The target is the transcription antitermination protein NusB.

Target sequence: MKLKEKRELLFRLLFGQSFHVNQCLDKEEIEVFTKEEKAISEADKDLVLKEIMEIKANLPEIDERIDRKVERWNTKTMARVELAILRLMVYELFYKKETPVRVLANDAVRLATSYGQEASYRFVNGALAKILEELPNEEDNGQSID

Starting minibinder: MKKLTPEQEKALKKIEKIADDIVSGKITDFKAAAEEIQKIAKENGVDLSGMNEEQLKEGKKSGPKAFKLYLVVLWKLN

Backbone model:
């Protein structure tokens, strides 16, 4: 499974869970969140389950980081698409640390355009720019948002 | 289990149309819309009783693509 496809699957999982609850996630349920034409290997299901569990285990800290950087909204009031995107991006930036900032920023805009409303990409882009201010100095302090 | 029958695909498209109409503002009676969605699902052996008026309000805020994603996922899990 390509990394871009995995990020979209993680987004879809996070979005579904932001409505409620609930359901115990297992490997069979992960495939329900894919596009219908794609089967997922057992290894890829294991990786996705691991990552979603890591996000959930750190969710209070992830949400606090988002809440620090958005002003008129917070993780309790923002649209569910935007919340799922920002949660995924904070995880990728501060916990996983395997993907360049530019790639993640492009994917955040792509997800916002694909799933959100007209203004979603502007909100996500603005929020992400503020969140990037907290990246450690060993990364790109001068990274632009093009 | 993963493959929908043609009848289930038709039913799901009806529900997706309801979601589009909710987002566009064409449908404003969310209680009636929830009952119709649940009826269509039940006619196909799917339990969407959790898709209530409050869930439709949240779906409207999410936009049409995300709302339809949620509905499809809920359909396949139930």
């Amino acid at each position: 499974m390509k990394l871009k496809e995995k990020r979209e699957l993680l987004f879809r999982l996070l979005f579904g869970q932001s409505f409620h609850v609930n359901q115990c996630l297992d490997k069979e349920e992960i495939e329900v969140f894919t596009k219908e034409e794609k089967a997922i290997s057992e290894a890829d299901k294991d990786l996705v389950l691991k990552e979603i569990m890591e996000i959930k285990a750190n969710l209070p800290e992830i949400d606090e980081r988002i809440d620090r950087k958005v002003e008129r909204w917070n993780t309790k009031t923002m649209a569910r698409v935007e919340l799922a995107i920002l949660r995924l991006m904070v995880y990728e930036l501060f916990y996983k640390k395997e993907t360049p900032v530019r790639v993640l920023a492009n994917d955040a805009v792509r997800l916002a355009t694909s799933y959100g409303q007209e203004a979603s990409y502007r909100f996500v882009n603005g929020a992400l720019a503020k969140i990037l201010e907290e990246l450690p100095n060993e990364e790109d302090n001068g990274q632009s948002i093009d | 289990m993963k493959k929908l029958t043609p009848e289930q695909e038709k039913a799901l498209k009806k529900i997706e149309k309801i979601a589009d109409d909710i987002v566009s503002g064409k449908i404003t009676d969310f209680k009636a819309a929830a009952e119709e969605i649940q009826k269509i699902a039940k006619e196909n052996g799917v339990d969407l009783s959790g898709m209530n008026e409050e869930q439709l309000k949240e779906g409207k805020k999410s936009g049409p693509k995300a709302f339809k994603l949620y509905l499809v996922v809920l359909w396949k899990l139930n």

All structures and binding outcomes here are computer predictions, not measurements.

## Mutant 1

Problem: What happens to predicted binding if the binder takes Q55Y, A66V and Y70H?

Solution: It weakens, so the starting sequence remains the working design. Originally, binder Ala66 and Tyr70 lie against target Phe15, and Tyr70 also meets target Phe19 and hydrogen-bonds to His20. The swaps may disturb this aromatic patch, but the mutant cannot be placed reliably.

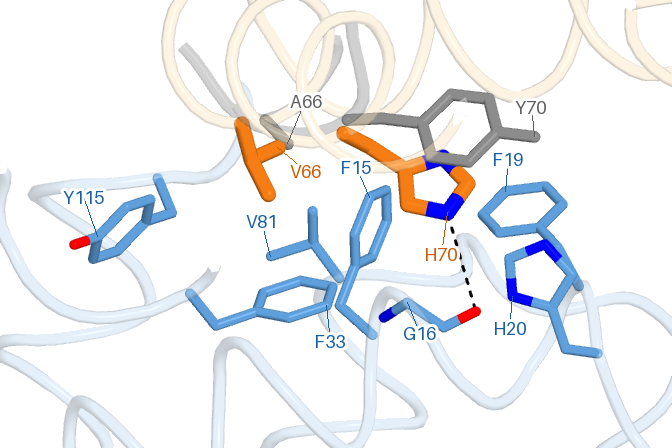
Y70H and A66V, with old side chains gray and new ones orange, beside target Phe15, Phe19 and His20 in blue. Each close-up shows one of several predicted models, with close polar atoms joined by dashes; the text follows the consensus of the predictions, so the two can differ.

## Mutant 2

Problem: Give a verdict on G59L with K65E: tighter, looser or the same?

Solution: Tighter, as modelled, and both swaps are kept. Binder Leu59 rests against target Phe19, which glycine only grazed, plausibly burying more hydrophobic surface. Binder residue 65 touches target Tyr115 with either charge. The binder's backbone also gains hydrogen bonds to target Gln117 and Tyr115, though some packing elsewhere is lost.

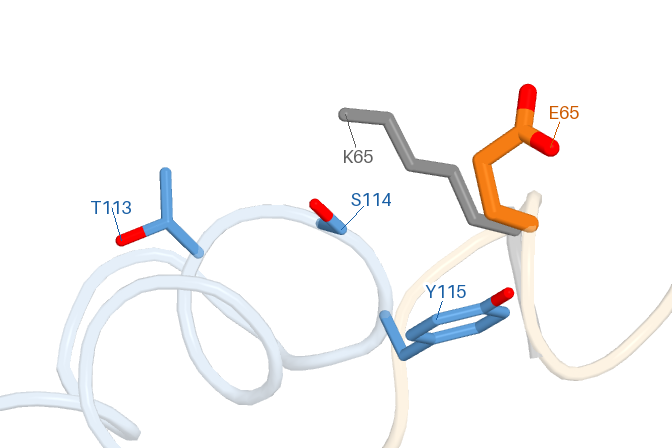
K65E near target Thr113, Ser114 and Tyr115.

## Mutant 3

Problem: Are K3W and A66N likely to reinforce the interaction?

Solution: No, they are predicted to undermine it badly. In the working design, Lys3 has no lasting target contact, while Ala66 sits against target Phe15. A larger, polar asparagine probably suits that ring poorly, though no dependable pose confirms this.

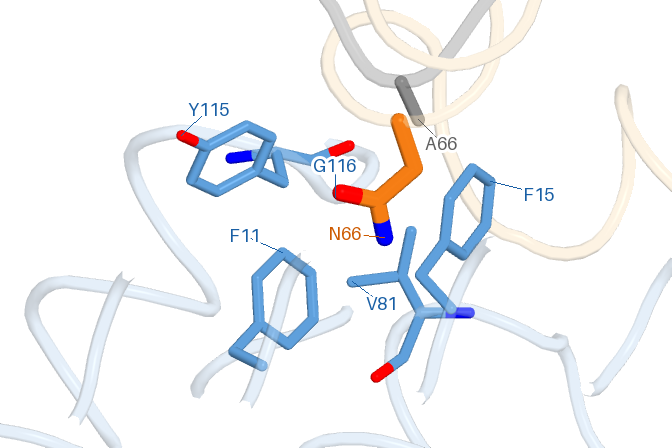
A66N, laid onto the earlier pose, near target Phe15, Val81 and Tyr115.

## Mutant 4

Problem: How does binding respond to I15L and S62N?

Solution: It is predicted to improve, and both join the working design. Binder Ser62 only brushed the target, whereas Asn62 hydrogen-bonds to the backbone of target Arg80 and Val81 and nestles against Val81. Binder residue 15 stays off the interface, making the new amide the likelier cause.

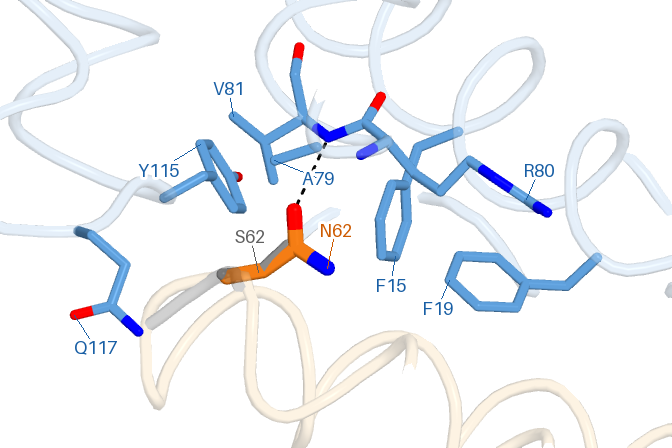
S62N beside target Ala79, Arg80 and Val81.

## Mutant 5

Problem: Tighter, looser or unchanged with A66I, Y70F and L77F?

Solution: Far looser in the prediction, with no trustworthy pose. Y70F removes the hydroxyl that presumably bonds to the backbone of target Phe19. The other swaps add bulk where binder Ala66 meets target Phe15 and Tyr115, and where binder Leu77 meets target Glu29, Val32 and Phe33. Any could be responsible.

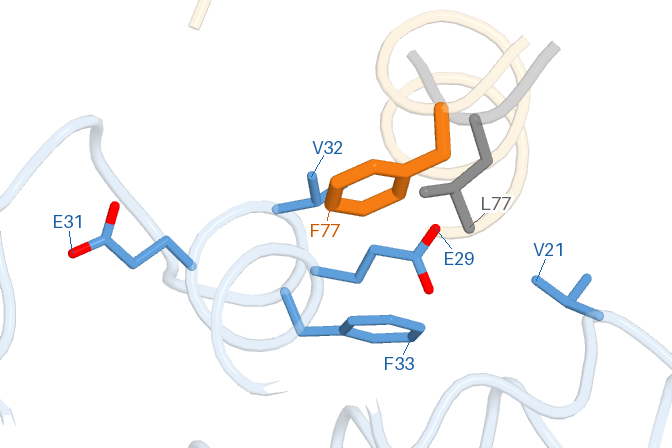
L77F, laid onto the earlier pose, near target Glu29, Val32 and Phe33.

## Mutant 6

Problem: Is the interaction likely to be strengthened by E58D and L69E?

Solution: No, it is expected to suffer greatly, and the new contacts are uncertain. Binder Glu58 touches target Phe19 and forms a salt bridge with Arg80, which a shorter aspartate may struggle to reach. Binder Leu69 lies against target Arg12 and Phe15, where glutamate might suit the arginine but would put charge against the ring.

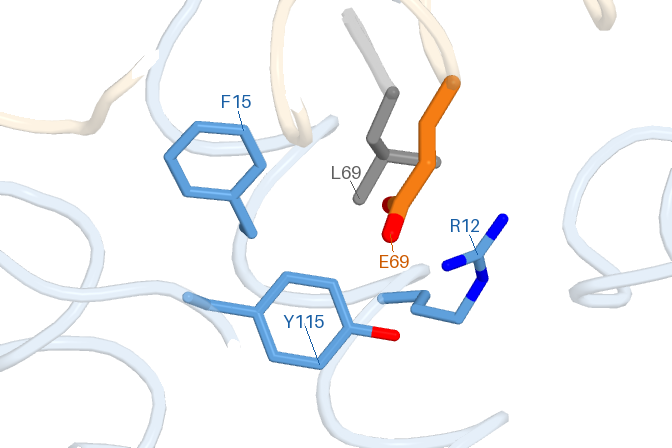
L69E, laid onto the earlier pose, near target Arg12, Phe15 and Tyr115.

## Mutant 7

Problem: What happens if we go with G50N, L74K and K76R?

Solution: Predicted binding improves, and all three carry forward. Binder Arg76 keeps lysine's contact with target Val32, adding a salt bridge to Glu37 and hydrogen bonds to the Val32 and Thr34 backbone. These may outweigh its closeness to the like-charged target Arg12. Binder Lys74 settles against target Val21, which leucine scarcely reached, while binder Asn50 stays clear of the target.

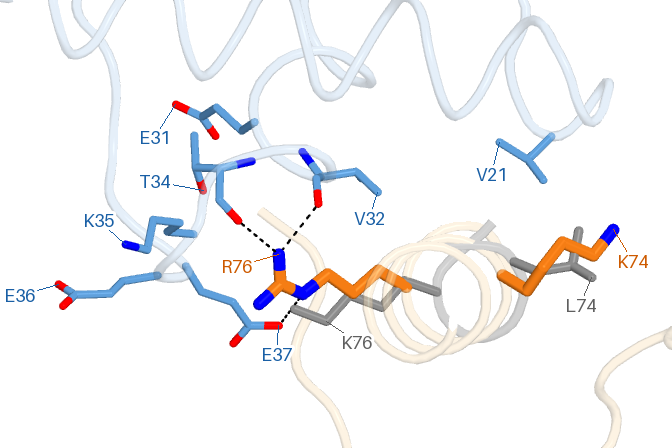
K76R and L74K with target Val21, Val32, Thr34 and Glu37.

## Mutant 8

Problem: Give a verdict on E58I, E65T and A66Y: tighter, looser or the same?

Solution: Much looser, as computed, with no reliable placement. Binder Glu58, Glu65 and Ala66 touch target Phe19, Tyr115 and Phe15, respectively. Tyrosine may not fit alanine's space, and the two beta-branched replacements may also destabilize their helices.

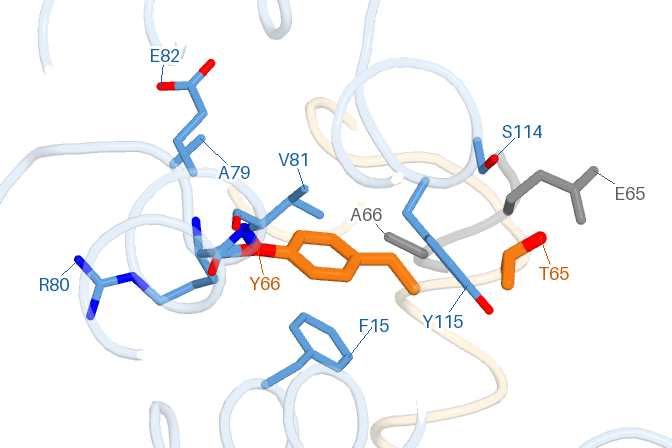
A66Y and E65T near target Phe15, Val81 and Tyr115.

## Mutant 9

Problem: Are L69R and V73L likely to reinforce binding?

Solution: No, a steep loss is predicted. Binder Leu69 covers target Arg12, Phe15 and Tyr115, and binder Val73 meets target Val21 and Phe33. Arginine could repel target Arg12 and leucine could crowd its neighbours, but the pose is too uncertain to tell.

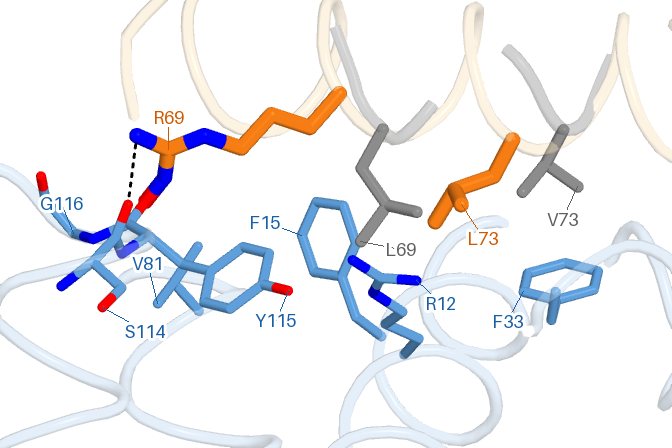
L69R and V73L near target Arg12, Phe15 and Phe33.

## Mutant 10

Problem: What do V23L, K61N and N62Q do to binding?

Solution: Modelled binding gets far weaker. Binder Gln62 loses asparagine's hydrogen bonds to the backbone of target Arg80 and Val81, and the binder shifts. One extra methylene may misplace the amide. Binder residues 23 and 61 have little target contact before or after.

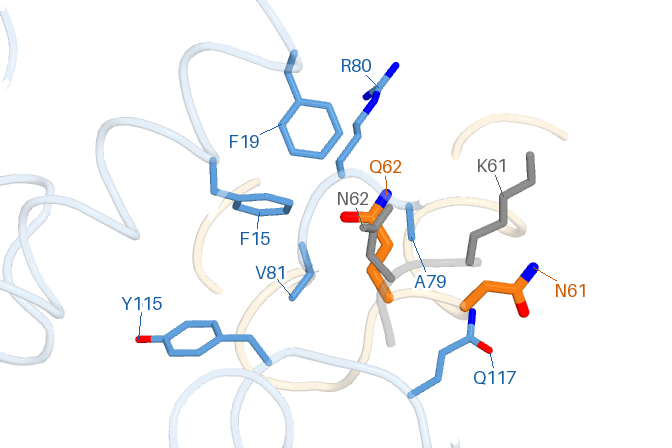
N62Q and K61N near target Arg80, Val81 and Gln117.

## Mutant 11

Problem: Is binding tighter, looser or the same with A66I and V73M?

Solution: It is predicted to be far looser. Binder Ile66 reaches target Tyr115 as well as Phe15, and binder Met73 trades target Val21 for Phe15, Gly16 and Phe19. However, the binder moves, and its residues 58 to 60 lose their hold on target Phe19 and Gln117. The added bulk seems to pry that helix away.

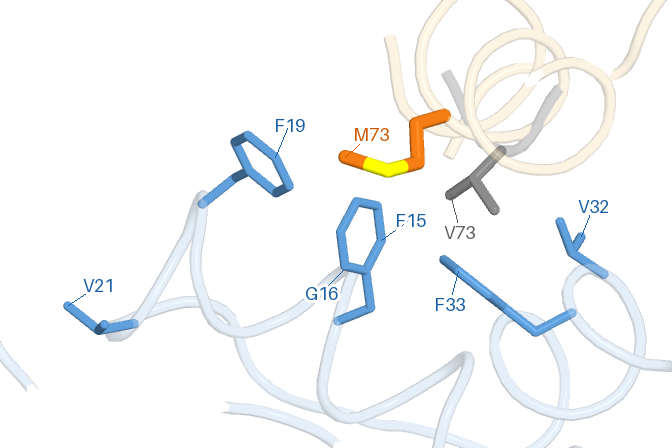
V73M among target Phe15, Gly16, Phe19 and Phe33.

## Mutant 12

Problem: Should we expect K60M, A66T and L69F to strengthen the interaction?

Solution: No, the computed interaction is much weaker, with no convincing pose. Binder Lys60 bonds to target Gln117 through backbone, which methionine could also do. Binder Ala66 and Leu69 both adjoin target Phe15, so enlarging them is the likelier problem.

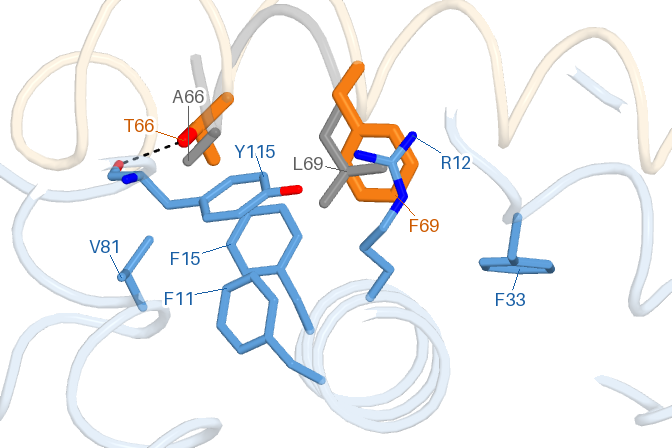
L69F and A66T near target Arg12, Phe15 and Tyr115.

## Mutant 13

Problem: What happens to binding with E58S and Y70W?

Solution: It is predicted to weaken sharply, and the binder's position becomes unclear. Serine may be too short to replace binder Glu58 against target Phe19, while tryptophan may overfill the space binder Tyr70 occupies beside target Phe19 and Val21.

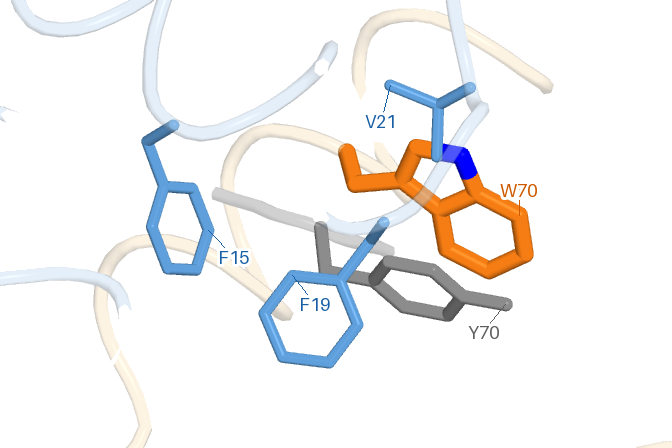
Y70W, laid onto the earlier pose, near target Phe15, Phe19 and Val21.

## Mutant 14

Problem: Judge N62T with L69R: tighter, looser or unchanged?

Solution: Far looser, by prediction, with no dependable structure to inspect. Threonine lacks the amide that binder Asn62 offers to the backbone of target Arg80 and Val81. L69R again replaces hydrophobic packing with a positive charge likely to lie near target Arg12.

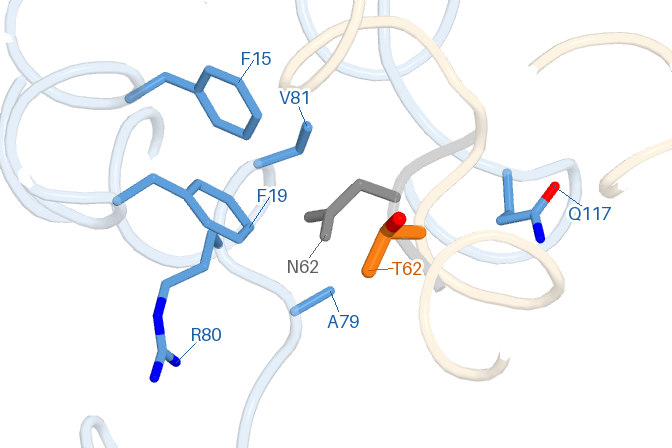
N62T, laid onto the earlier pose, near target Phe15, Arg80 and Val81.

## Mutant 15

Problem: Is the interaction likely to be reinforced by L59A, Y70R and K74E?

Solution: No, it is predicted to be severely undermined. Binder Ala59 loses leucine's contact with target Phe19. Binder Arg70 keeps target Phe19 but loses Val21, and binder Glu74 leaves target Val21 to hydrogen-bond with His20. That bond apparently cannot repay the lost hydrophobic packing.

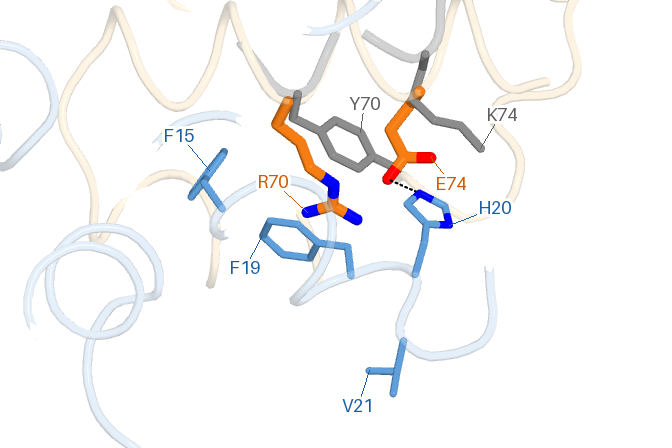
Y70R and K74E near target Phe19, His20 and Val21.

## Mutant 16

Problem: How does binding respond to L4K, K61D and N62V?

Solution: It falls greatly in the model. Binder Val62 still touches target Phe15, but its nonpolar side chain cannot hydrogen-bond to Arg80 and Val81, probably the main cost. The backbone bond to target Gln117 passes from binder Lys60 to Asp61, and binder Lys4 merely skims target Glu37.

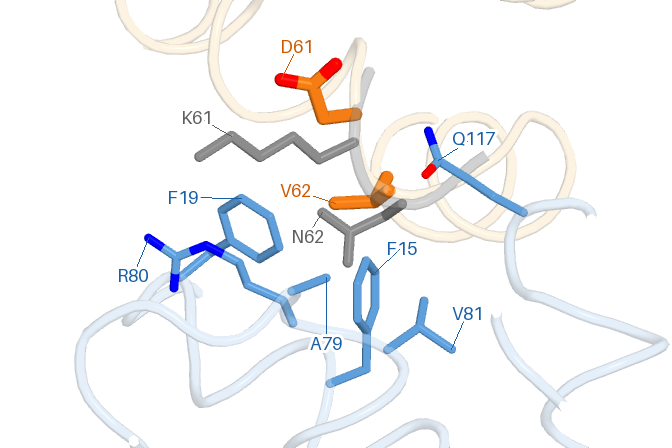
N62V and K61D near target Phe15, Arg80, Val81 and Gln117.

## Mutant 17

Problem: Give a verdict on D20E, F30L and W75F: tighter, looser or the same?

Solution: Tighter, as predicted, and all three are kept. None of these binder positions steadily touches the target before or after, so direct contacts do not explain the gain. The helices may settle differently: binder Gly63 and Ala66 regain target Tyr115 as binder Leu69 releases it, and binder Val73 regains target Val32.

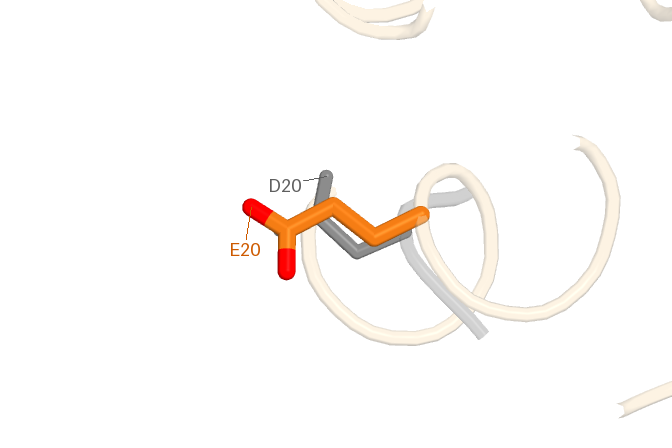
D20E, with no target residue close enough to draw.

## What NusB wants from a binder

Mutant 17 is the best design overall, predicted to bind far better than the start: MKKLTPEQEKALKKLEKIAEDIVSGKITDLKAAAEEIQKIAKENGVDLSNMNEEQLKELKKNGPEAFKLYLVVKFRLN

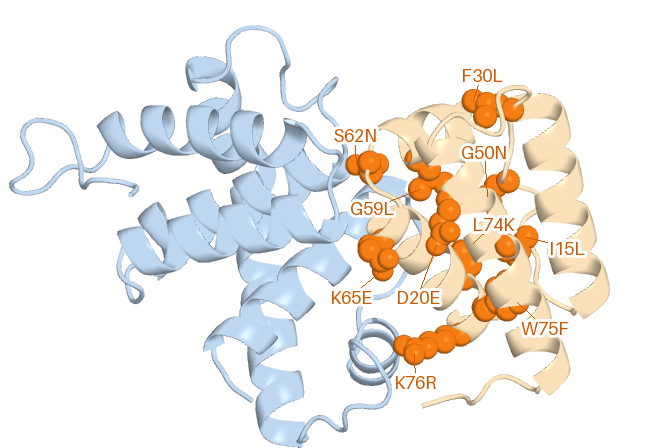
The final complex, with the target pale blue, the binder pale orange and side chains that differ from the start as orange spheres.

The predictions favor closely fitted nonpolar packing over target Phe15, Phe19, Val21, Val32 and Phe33. The binder supplies it with leucines at 59, 69 and 77, a small alanine at 66, tyrosine at 70 and a compact valine at 73.

Around that patch, they favor polar groups that reach the target's backbone: binder Asn62 for target Arg80 and Val81, and binder Arg76 for target Val32 and Thr34. Long charged side chains fit at the edges, with binder Glu58 by target Phe19 and Arg80, binder Glu65 by target Tyr115, and binder Lys74 by target Val21.

In the binder, the predictions argue against enlarging Ala66 or Val73, putting charge or a ring at 69, shrinking Leu59, or replacing Glu58, Asn62 or Tyr70. Because every mutant combines swaps, these preferences for individual positions remain inferences.